# Fitting an antibody to the surface of UPF0102 protein SE15_06040

A protein surface that mixes charged and nonpolar side chains poses a problem of chemical compromise. Covering nonpolar groups is favorable, but covering a charge strips away its water, a cost that must be repaid with a well-placed hydrogen bond or an opposite charge. Here an antibody Fv faces that problem on UPF0102 protein SE15_06040, from Anaerolineae. All structures and outcomes below are computed, so they are plausible forecasts that no measurement has confirmed.

Target sequence: MKNYNHSLGSWGERLAAAYLAERGFEILERNFYTPYGELDLVIRRANEMVFVEVKTRSSEMFGWPELALTPKKRAHLLNAALYYLEQHPEFEGDWRIDVIAIRRVIGKKSPELLWIENVLA

Starting antibody: VH: QVQLVESGGGVVQPGRSLRLSCAASGFTFSSYSMHWVRQAPGKGLEWVAIIWYDGSKKYYADSVKGRFTISRDNSKNTLHLQMNSLRAEDTAIYYCARTLESRGGGDYIGLIAVWGQGTTVTVSS VL: QSVLTQPPSVSEAPRQRVTISCSGSSSNIGDYLINWYQQFPGKAPKLLIYYDDFRPSGVSDRFSGSKSGTSASLAISGLQSEDEAYYYCAADDSSNKSYVFGGGTKLTVL

A model of the two together, with the target as the first chain:
Amino acid sequence: MKNYNHSLGSWGERLAAAYLAERGFEILERNFYTPYGELDLVIRRANEMVFVEVKTRSSEMFGWPELALTPKKRAHLLNAALYYLEQHPEFEGDWRIDVIAIRRVIGKKSPELLWIENVLA
Amino acid sequence: QVQLVESGGGVVQPGRSLRLSCAASGFTFSSYSMHWVRQAPGKGLEWVAIIWYDGSKKYYADSVKGRFTISRDNSKNTLHLQMNSLRAEDTAIYYCARTLESRGGGDYIGLIAVWGQGTTVTVSS
Amino acid sequence: QSVLTQPPSVSEAPRQRVTISCSGSSSNIGDYLINWYQQFPGKAPKLLIYYDDFRPSGVSDRFSGSKSGTSASLAISGLQSEDEAYYYCAADDSSNKSYVFGGGTKLTVL
């Protein structure tokens, strides 16, 4: 369950998917289940595969949420990504895990987005 | 490069049928939901129909329900619109269009982002 | 009668700013993000603004979107003669499981 109502969280994942698609990524999976947890988005552009964790929050402040992942969350995401890659041995390119943070400033309907690449590096 | 090329337009009498096709290239066709949108001469855009990327769901504008059928052949990268019982008000340029994001759907129709150049259908006696 | 209401035309002098309004309801603009399309005569539409205020690659930052309640606006600053076109707002509509367009606004650069 996301930290906000379901419509806010679902909306955030949809926005992230559209944002990435406009930048040339194909969405391979949404909310993909693995034994190690759910992958929010799996995307690809040419020889680059990216596993995207989407974080959404509402804030009266202009600051972004902390984007650091706990050691437990890092392990779960890594294992989920490796599980996906094992299912797709035809893929021979580079891969990484990114975070997309989305915030919705109270009093505005339009969201703001921050994309942090390669968060496990 | 992404391309959508419509064909099959022409002049037909009211009550007749016409089948439009759209050839897609430059992207993984089976990953994207597809739309038809039309524009009558001198008028605005009117959404006609959507088909999900896997063909599992179809939705239609009220103005064409029961007369038009959207379909796709993912093995040939083609989208189709079968138009039956054509009326004068169906006269328009018909655009094939693709969603921005792949595997869209769920609780919403999805953003139209990529457009073909259109094919003209004229229904007159 | 378009589900989304736009003025039929707007005009403004070069280098000035113009806004194009789009009024809808809770079942479309209220529930969903709004998109804007630009269409030159004889050409297919082009996505101009998606999801209220995001710009696709290659769209000038002179174009911006905003939304408040069930109304949205497209703003064009630094008007140029090449901005003369038709502009459409669009959104999902939950009441009919459909995609809806505004009636379109013709922009004339004086």

Antibody residues are marked heavy or light, and numbering runs sequentially along each chain instead of following an antibody scheme. Each round makes one or more replacements in the running best, which at first is the starting antibody, a design with no reliably predicted position on the target.

## Heavy CDR3 and light CDR2

Round 1 combines heavy R103Q in CDR3 with light F54S and P56A in CDR2, and it ranks worse than the start. The replacements remove a positive charge, an aromatic ring and a backbone constraint. Neither design has a dependable pose, so the decline cannot be traced to any contact.

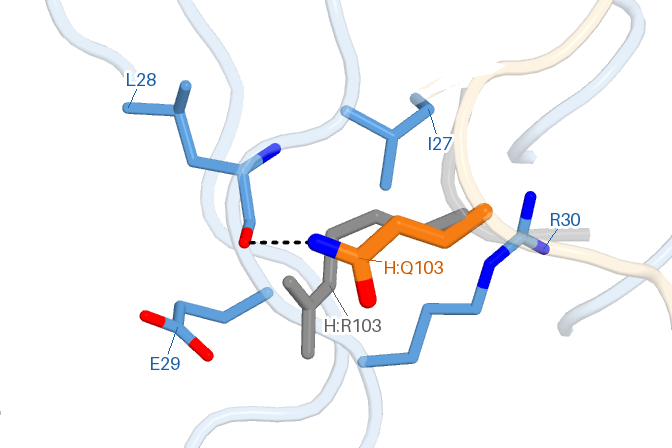
Heavy R103Q is shown with target I27, L28, E29 and R30, with the old side chain gray, the new one orange and the target residues blue. In every panel, a dashed line is a polar contact in that particular model; the text goes by what most predictions agree on, which may be fewer bonds.

Round 2 makes the single CDR3 replacement heavy L100W, and the predicted effect is negative. Tryptophan keeps the position nonpolar but is much larger than leucine. It may fit poorly, although the placement of the antibody is too uncertain to show this.

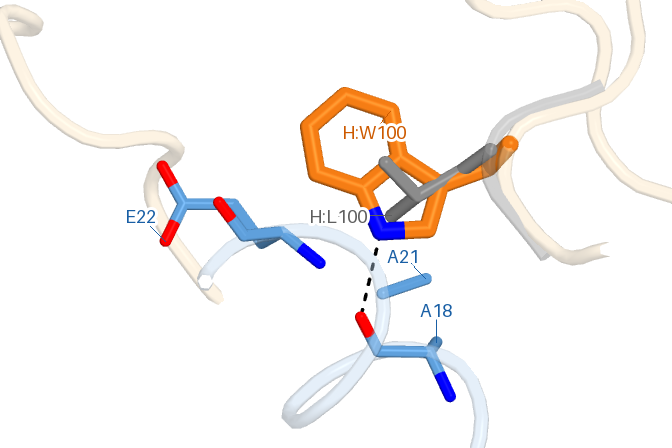
Heavy L100W is shown with target A18, A21 and E22.

In round 3, heavy R103V and G104R join the framework replacement light Y50H, and the variant comes out behind in the prediction. In effect, an arginine moves one step along CDR3 at the expense of a flexible glycine, while a light-chain ring shrinks. No credible pose emerges to explain the result.

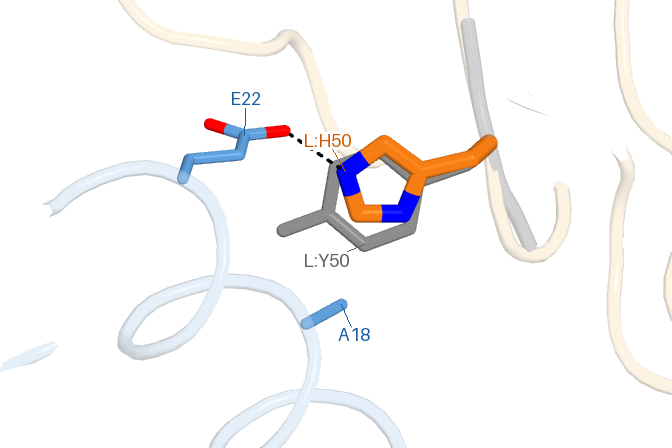
Light Y50H appears with target A18 and E22, with the old binder laid onto the new pose.

Round 4 tries heavy S31D in CDR1 with heavy L100I and D107Y in CDR3, a set that is inferior by the score. One loop gains an acid as the other trades an acid for a ring. The pose remains unresolved, and the starting antibody is still the running best.

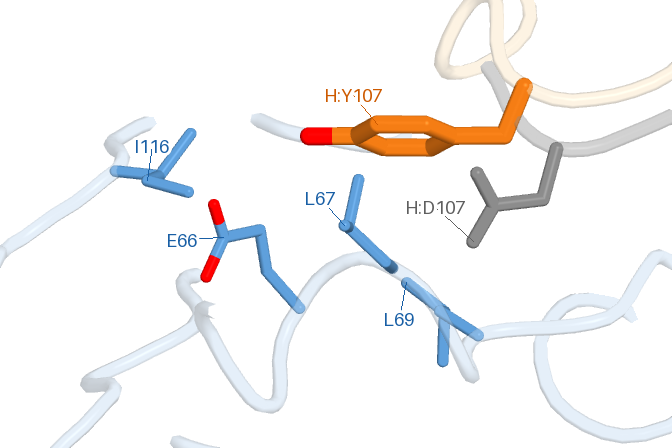
Heavy D107Y appears with target E66, L67, L69 and I116, with the old binder laid onto the new pose.

Round 5 combines heavy G105P and G106R in CDR3 with light P56R in CDR2, and it ranks better. The model now places the antibody on the target with some confidence. Heavy P105 rests against target R14 and R30, while light R56 lies along target E22 and forms a salt bridge with it. Heavy R106 finds no lasting partner on the target.

Glycine allows a loop many conformations, so exchanging adjacent glycines for proline and arginine plausibly narrows the choice. The salt bridge may then help to orient the light chain. Because the replacements arrive together, none can take the credit alone, and all three are carried forward.

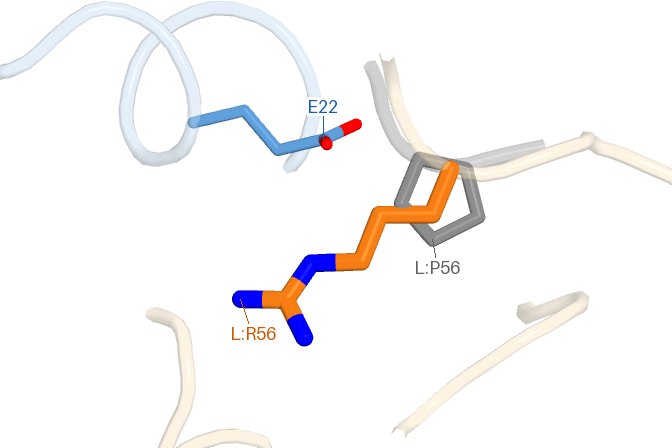
Light P56R is shown with target E22, with the old binder laid onto the new pose.

## Light CDR3 and its neighboring loops

Round 6 introduces light S94Q in CDR3 and comes out ahead in the prediction. Neither serine nor glutamine touches the target consistently, and the contacts change elsewhere. Light L33 now meets target R14, light Y50 meets target L15, and light Y51 gains a backbone hydrogen bond to target W11, while heavy L100 loses touch with target A21. The benefit seems to be indirect, by a route the contacts do not reveal. Light Q94 joins the running best.

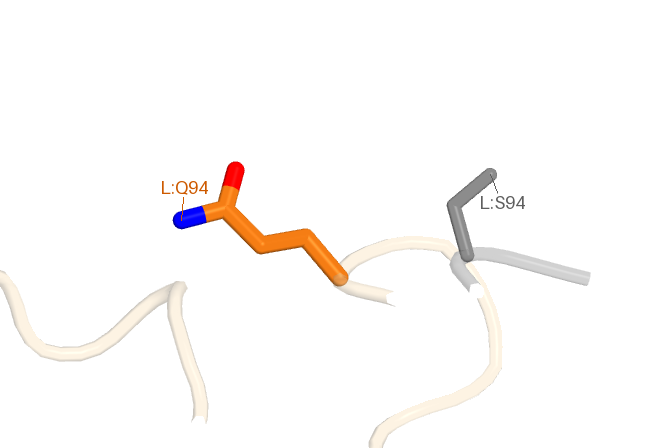
Light S94Q is shown with the old binder laid onto the new pose and no target residue close enough to draw.

Round 7 places a replacement in each light CDR, with light L33M, D52E and D92W, and ranks far worse. In the running best, light L33 lies against target R14, light D92 forms a salt bridge with that same arginine, and light D52 only grazes target R104. The variant has no reliable pose. Putting a bulky, neutral ring in place of the arginine's charge partner is a reasonable suspect, but that change is not tested alone.

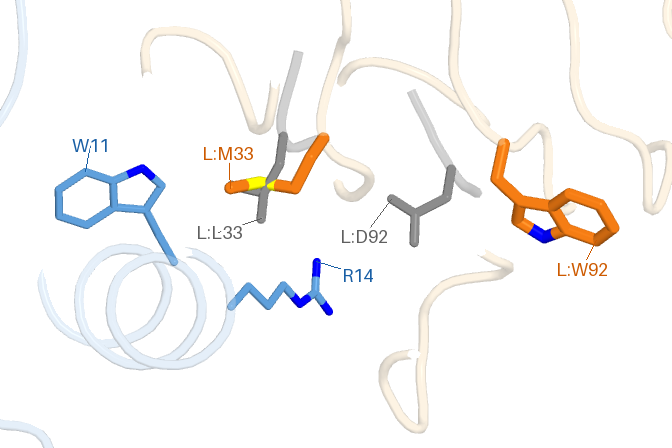
Light L33M and D92W are shown with target W11 and R14.

For light Y51F, D52P and D92P in round 8, the predicted effect is strongly negative. Beforehand, light Y51 covers target R14, L15 and A18 and makes its backbone hydrogen bond to target W11. Afterward, the model cannot settle on a placement. Phenylalanine keeps the ring but lacks the hydroxyl, the prolines may distort their loops, and the acid at light position 92 is again lost. Any of these could contribute.

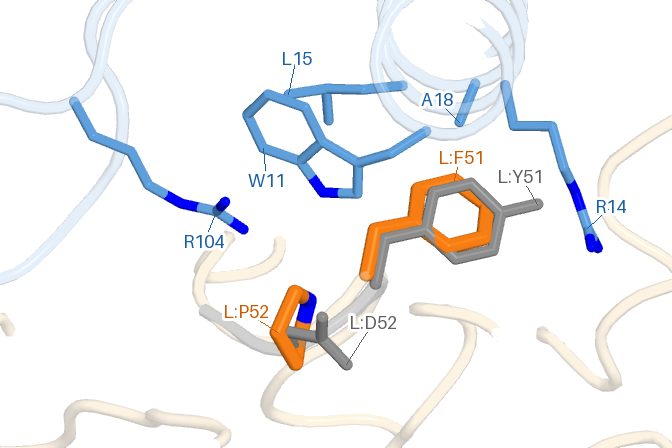
Light Y51F and D52P appear with target W11, R14, L15, A18 and R104, with the variant laid onto the earlier design's pose.

Round 9 joins heavy S102I and G110E to light D92W and is far inferior by the score. Heavy S102 in the running best hydrogen bonds to the backbone of target I27 and makes a backbone hydrogen bond to target R30, whereas heavy G110 has no regular contact. Isoleucine brings bulk and no hydroxyl to this target strand, and the variant loses its defined pose. Every variant that removes light D92 has fared badly, but always in company that could also explain the loss.

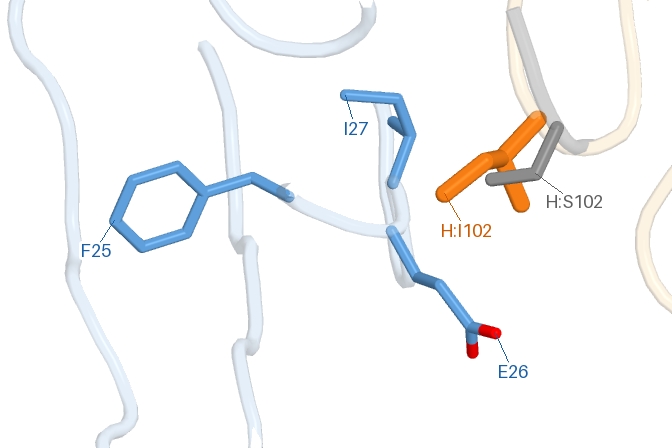
Heavy S102I appears with target F25, E26 and I27, with the variant laid onto the earlier design's pose.

## The light chain along the target helix

Round 10, with heavy L100Q, heavy Y108S and light Y51D, comes out far behind in the prediction. The original side chains all lie on the target helix: heavy L100 on target A18 and E22, heavy Y108 on target R14, and light Y51 across target R14, L15 and A18. Alanine, leucine and the hydrocarbon stems of charged residues suit nonpolar partners. The more polar replacements probably cover this surface poorly, and no trustworthy pose remains.

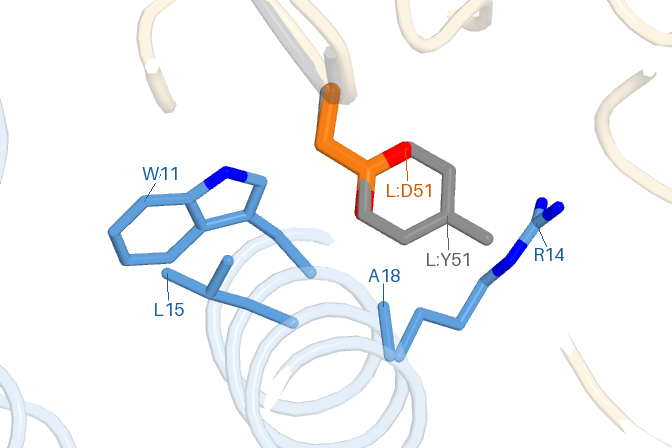
Light Y51D appears with target W11, R14, L15 and A18, with the variant laid onto the earlier design's pose.

Round 11 makes only light S57T, in CDR2, and it ranks far worse. The serine has no persistent target contact, and threonine adds just a methyl group, yet the placement of the whole antibody becomes uncertain. The contacts do not explain so large a loss.

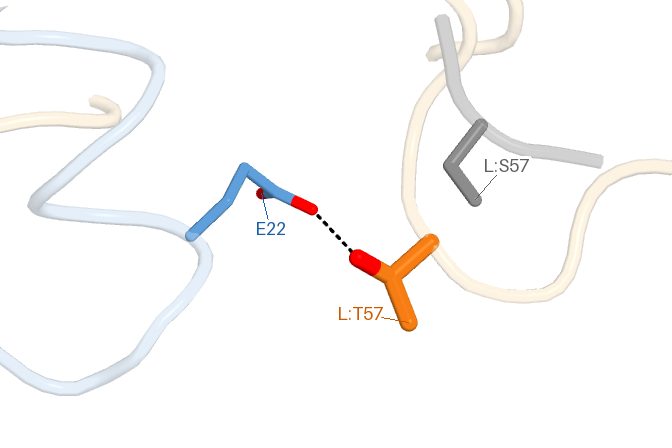
Light S57T is shown with target E22.

In round 12, heavy E101F accompanies light Y50L and Y51Q, and the predicted effect is strongly negative. The running best sets heavy E101 against target A17, A18 and A21, while light Y50 covers target L15 and A18 and hydrogen bonds to target E22. The variant adopts a different pose, with heavy F101 against target L82, L85 and E86, light Q51 against target N79 and L82, and light L50 just brushing target L82. Removing the tyrosine rings and crowding the alanines may spoil the original fit, and the contacts on the other patch do not make up for it.

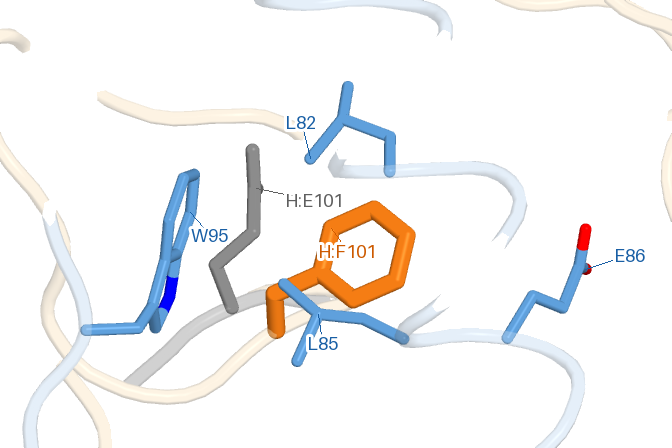
Heavy E101F appears with target L82, L85, E86 and W95, with the old binder laid onto the new pose.

Round 13 tests light L33E alone, in CDR1, and the variant is far inferior by the score. Since the leucine lies against target R14, an acid might be expected to form a salt bridge there. Instead, the model no longer finds a convincing pose. In this setting, the added charge apparently fails to repay the lost nonpolar contact.

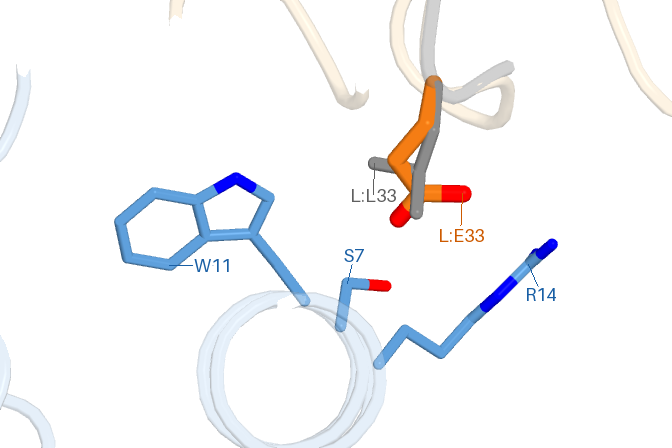
Light L33E appears with target S7, W11 and R14, with the variant laid onto the earlier design's pose.

Round 14 combines light L33E, D53S and S57T, and it comes out ahead in the prediction. The pose shifts. Light E33 forms a salt bridge with target R14, and light T57 makes backbone and side-chain hydrogen bonds to target E22. Light D53 previously had a salt bridge with target R104, a backbone hydrogen bond to target S110 and contact with target P111, whereas light S53 simply hydrogen bonds to target S110.

The shift reaches unchanged residues too. Light Y50 gives up target L15 and its hydrogen bond to target E22, gaining contact with target Y19 and a hydrogen bond to target R23. Light Y51 loses its backbone hydrogen bond to target W11, and heavy L100 regains target A21.

Two replacements that are each very damaging alone thus belong to a favorable set. Perhaps releasing light position 53 from its salt bridge lets the antibody slide to where the other two are useful. Light D53S is never tested alone, however, nor are the other two tested as a pair, so the gain belongs to the combination. All three enter the running best.

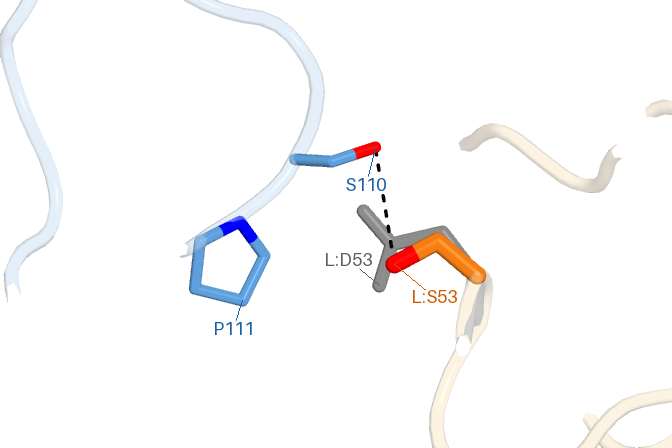
Light D53S appears with target S110 and P111, with the old binder laid onto the new pose.

## The heavy-chain loops

Round 15 introduces heavy S33D in CDR1 and ranks about level with the running best. Neither side chain keeps a contact with the target, which is consistent with the new charge making little difference. The replacement is not retained.

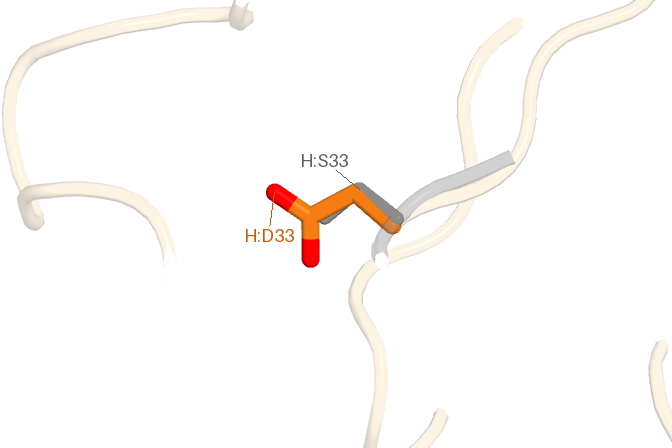
Heavy S33D is shown with no target residue close enough to draw.

Round 16 changes each heavy CDR, through heavy S31N, S56N and Y108H, and the predicted effect is roughly neutral. Heavy S31 hydrogen bonds to target E26, which the asparagine only skims, and heavy position 56 has no stable contact in either form. Heavy H108, like the tyrosine, both lies against target R14 and hydrogen bonds to it, suggesting that another polar ring can fill this role. The running best is unchanged.

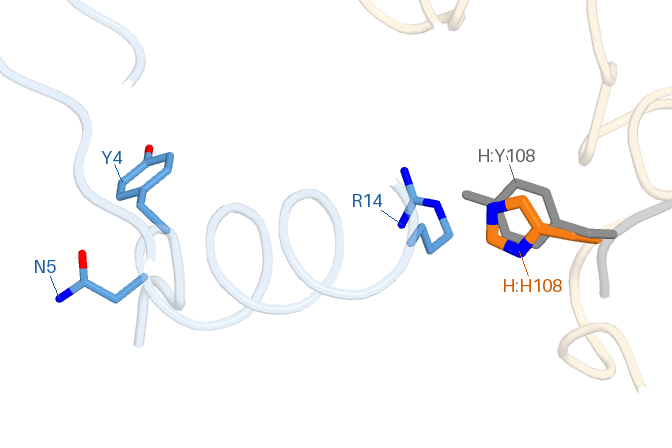
Heavy Y108H is shown with target Y4, N5 and R14.

Round 17 makes heavy L100I on its own, and the variant ranks worse. Leucine reaches target A18, A21 and E22, but isoleucine misses target A21. Next door, heavy E101 loses its close fit against target A17, A18 and A21, although it gains a hydrogen bond to the backbone of target A18. Isoleucine is the same size as leucine but branches nearer the backbone, so shape probably matters here. That reading also fits the decline with tryptophan in round 2, and it is compatible with the combined replacements of rounds 4 and 10.

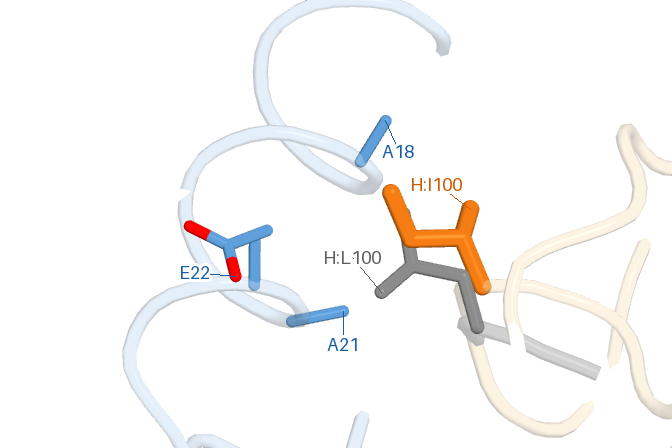
Heavy L100I is shown with target A18, A21 and E22.

## The interface as a whole

The best design overall is that of round 14, which carries heavy G105P and G106R with light L33E, D53S, P56R, S57T and S94Q. It ranks far better than the start, although its predicted interface is only moderately confident.

Final antibody: VH: QVQLVESGGGVVQPGRSLRLSCAASGFTFSSYSMHWVRQAPGKGLEWVAIIWYDGSKKYYADSVKGRFTISRDNSKNTLHLQMNSLRAEDTAIYYCARTLESRGPRDYIGLIAVWGQGTTVTVSS VL: QSVLTQPPSVSEAPRQRVTISCSGSSSNIGDYEINWYQQFPGKAPKLLIYYDSFRRTGVSDRFSGSKSGTSASLAISGLQSEDEAYYYCAADDQSNKSYVFGGGTKLTVL

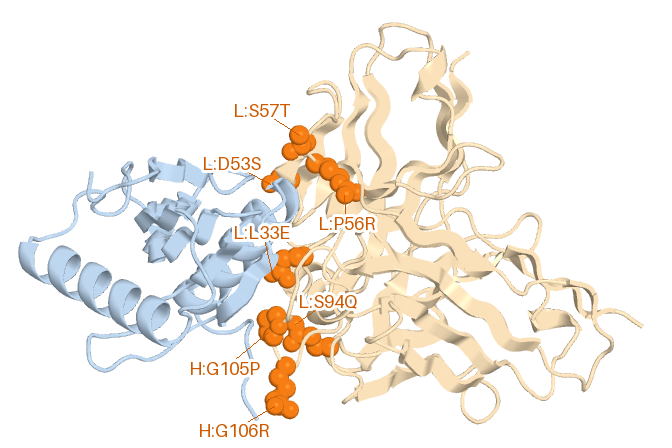
The whole final complex is shown with the target pale blue, the binder pale orange and the side chains that differ from the start as orange spheres.

The predictions favor a binder that covers the nonpolar face of the target helix and answers the charges around it. Target A17, A18 and A21 suit the close fit supplied jointly by heavy L100 and E101. Aromatic rings cover the adjoining surface, with light Y50 and Y51 also hydrogen bonding to target R23 and R14, respectively, and light F54 spanning target L15, Y19, P111 and L113.

Among the charged residues, target R14 is met by an acid at light position 33 and a polar ring, tyrosine or perhaps histidine, at heavy position 108. Target E22 takes the positive charge of light R56 and hydrogen bonds from light T57. Along the target strand, the small hydroxyl residues heavy S31 and S102 bond to target E26 and I27, and heavy R103 lies against target L28. Target R30 pairs with heavy E101 and rests against the rigid heavy P105.

The predictions disfavor extra bulk or branching near the backbone at heavy position 100, as well as sets of replacements that remove light Y50, Y51 or D92, or heavy S102. They favor light E33 and T57 only as tried together with light S53, and they warn against introducing either one alone.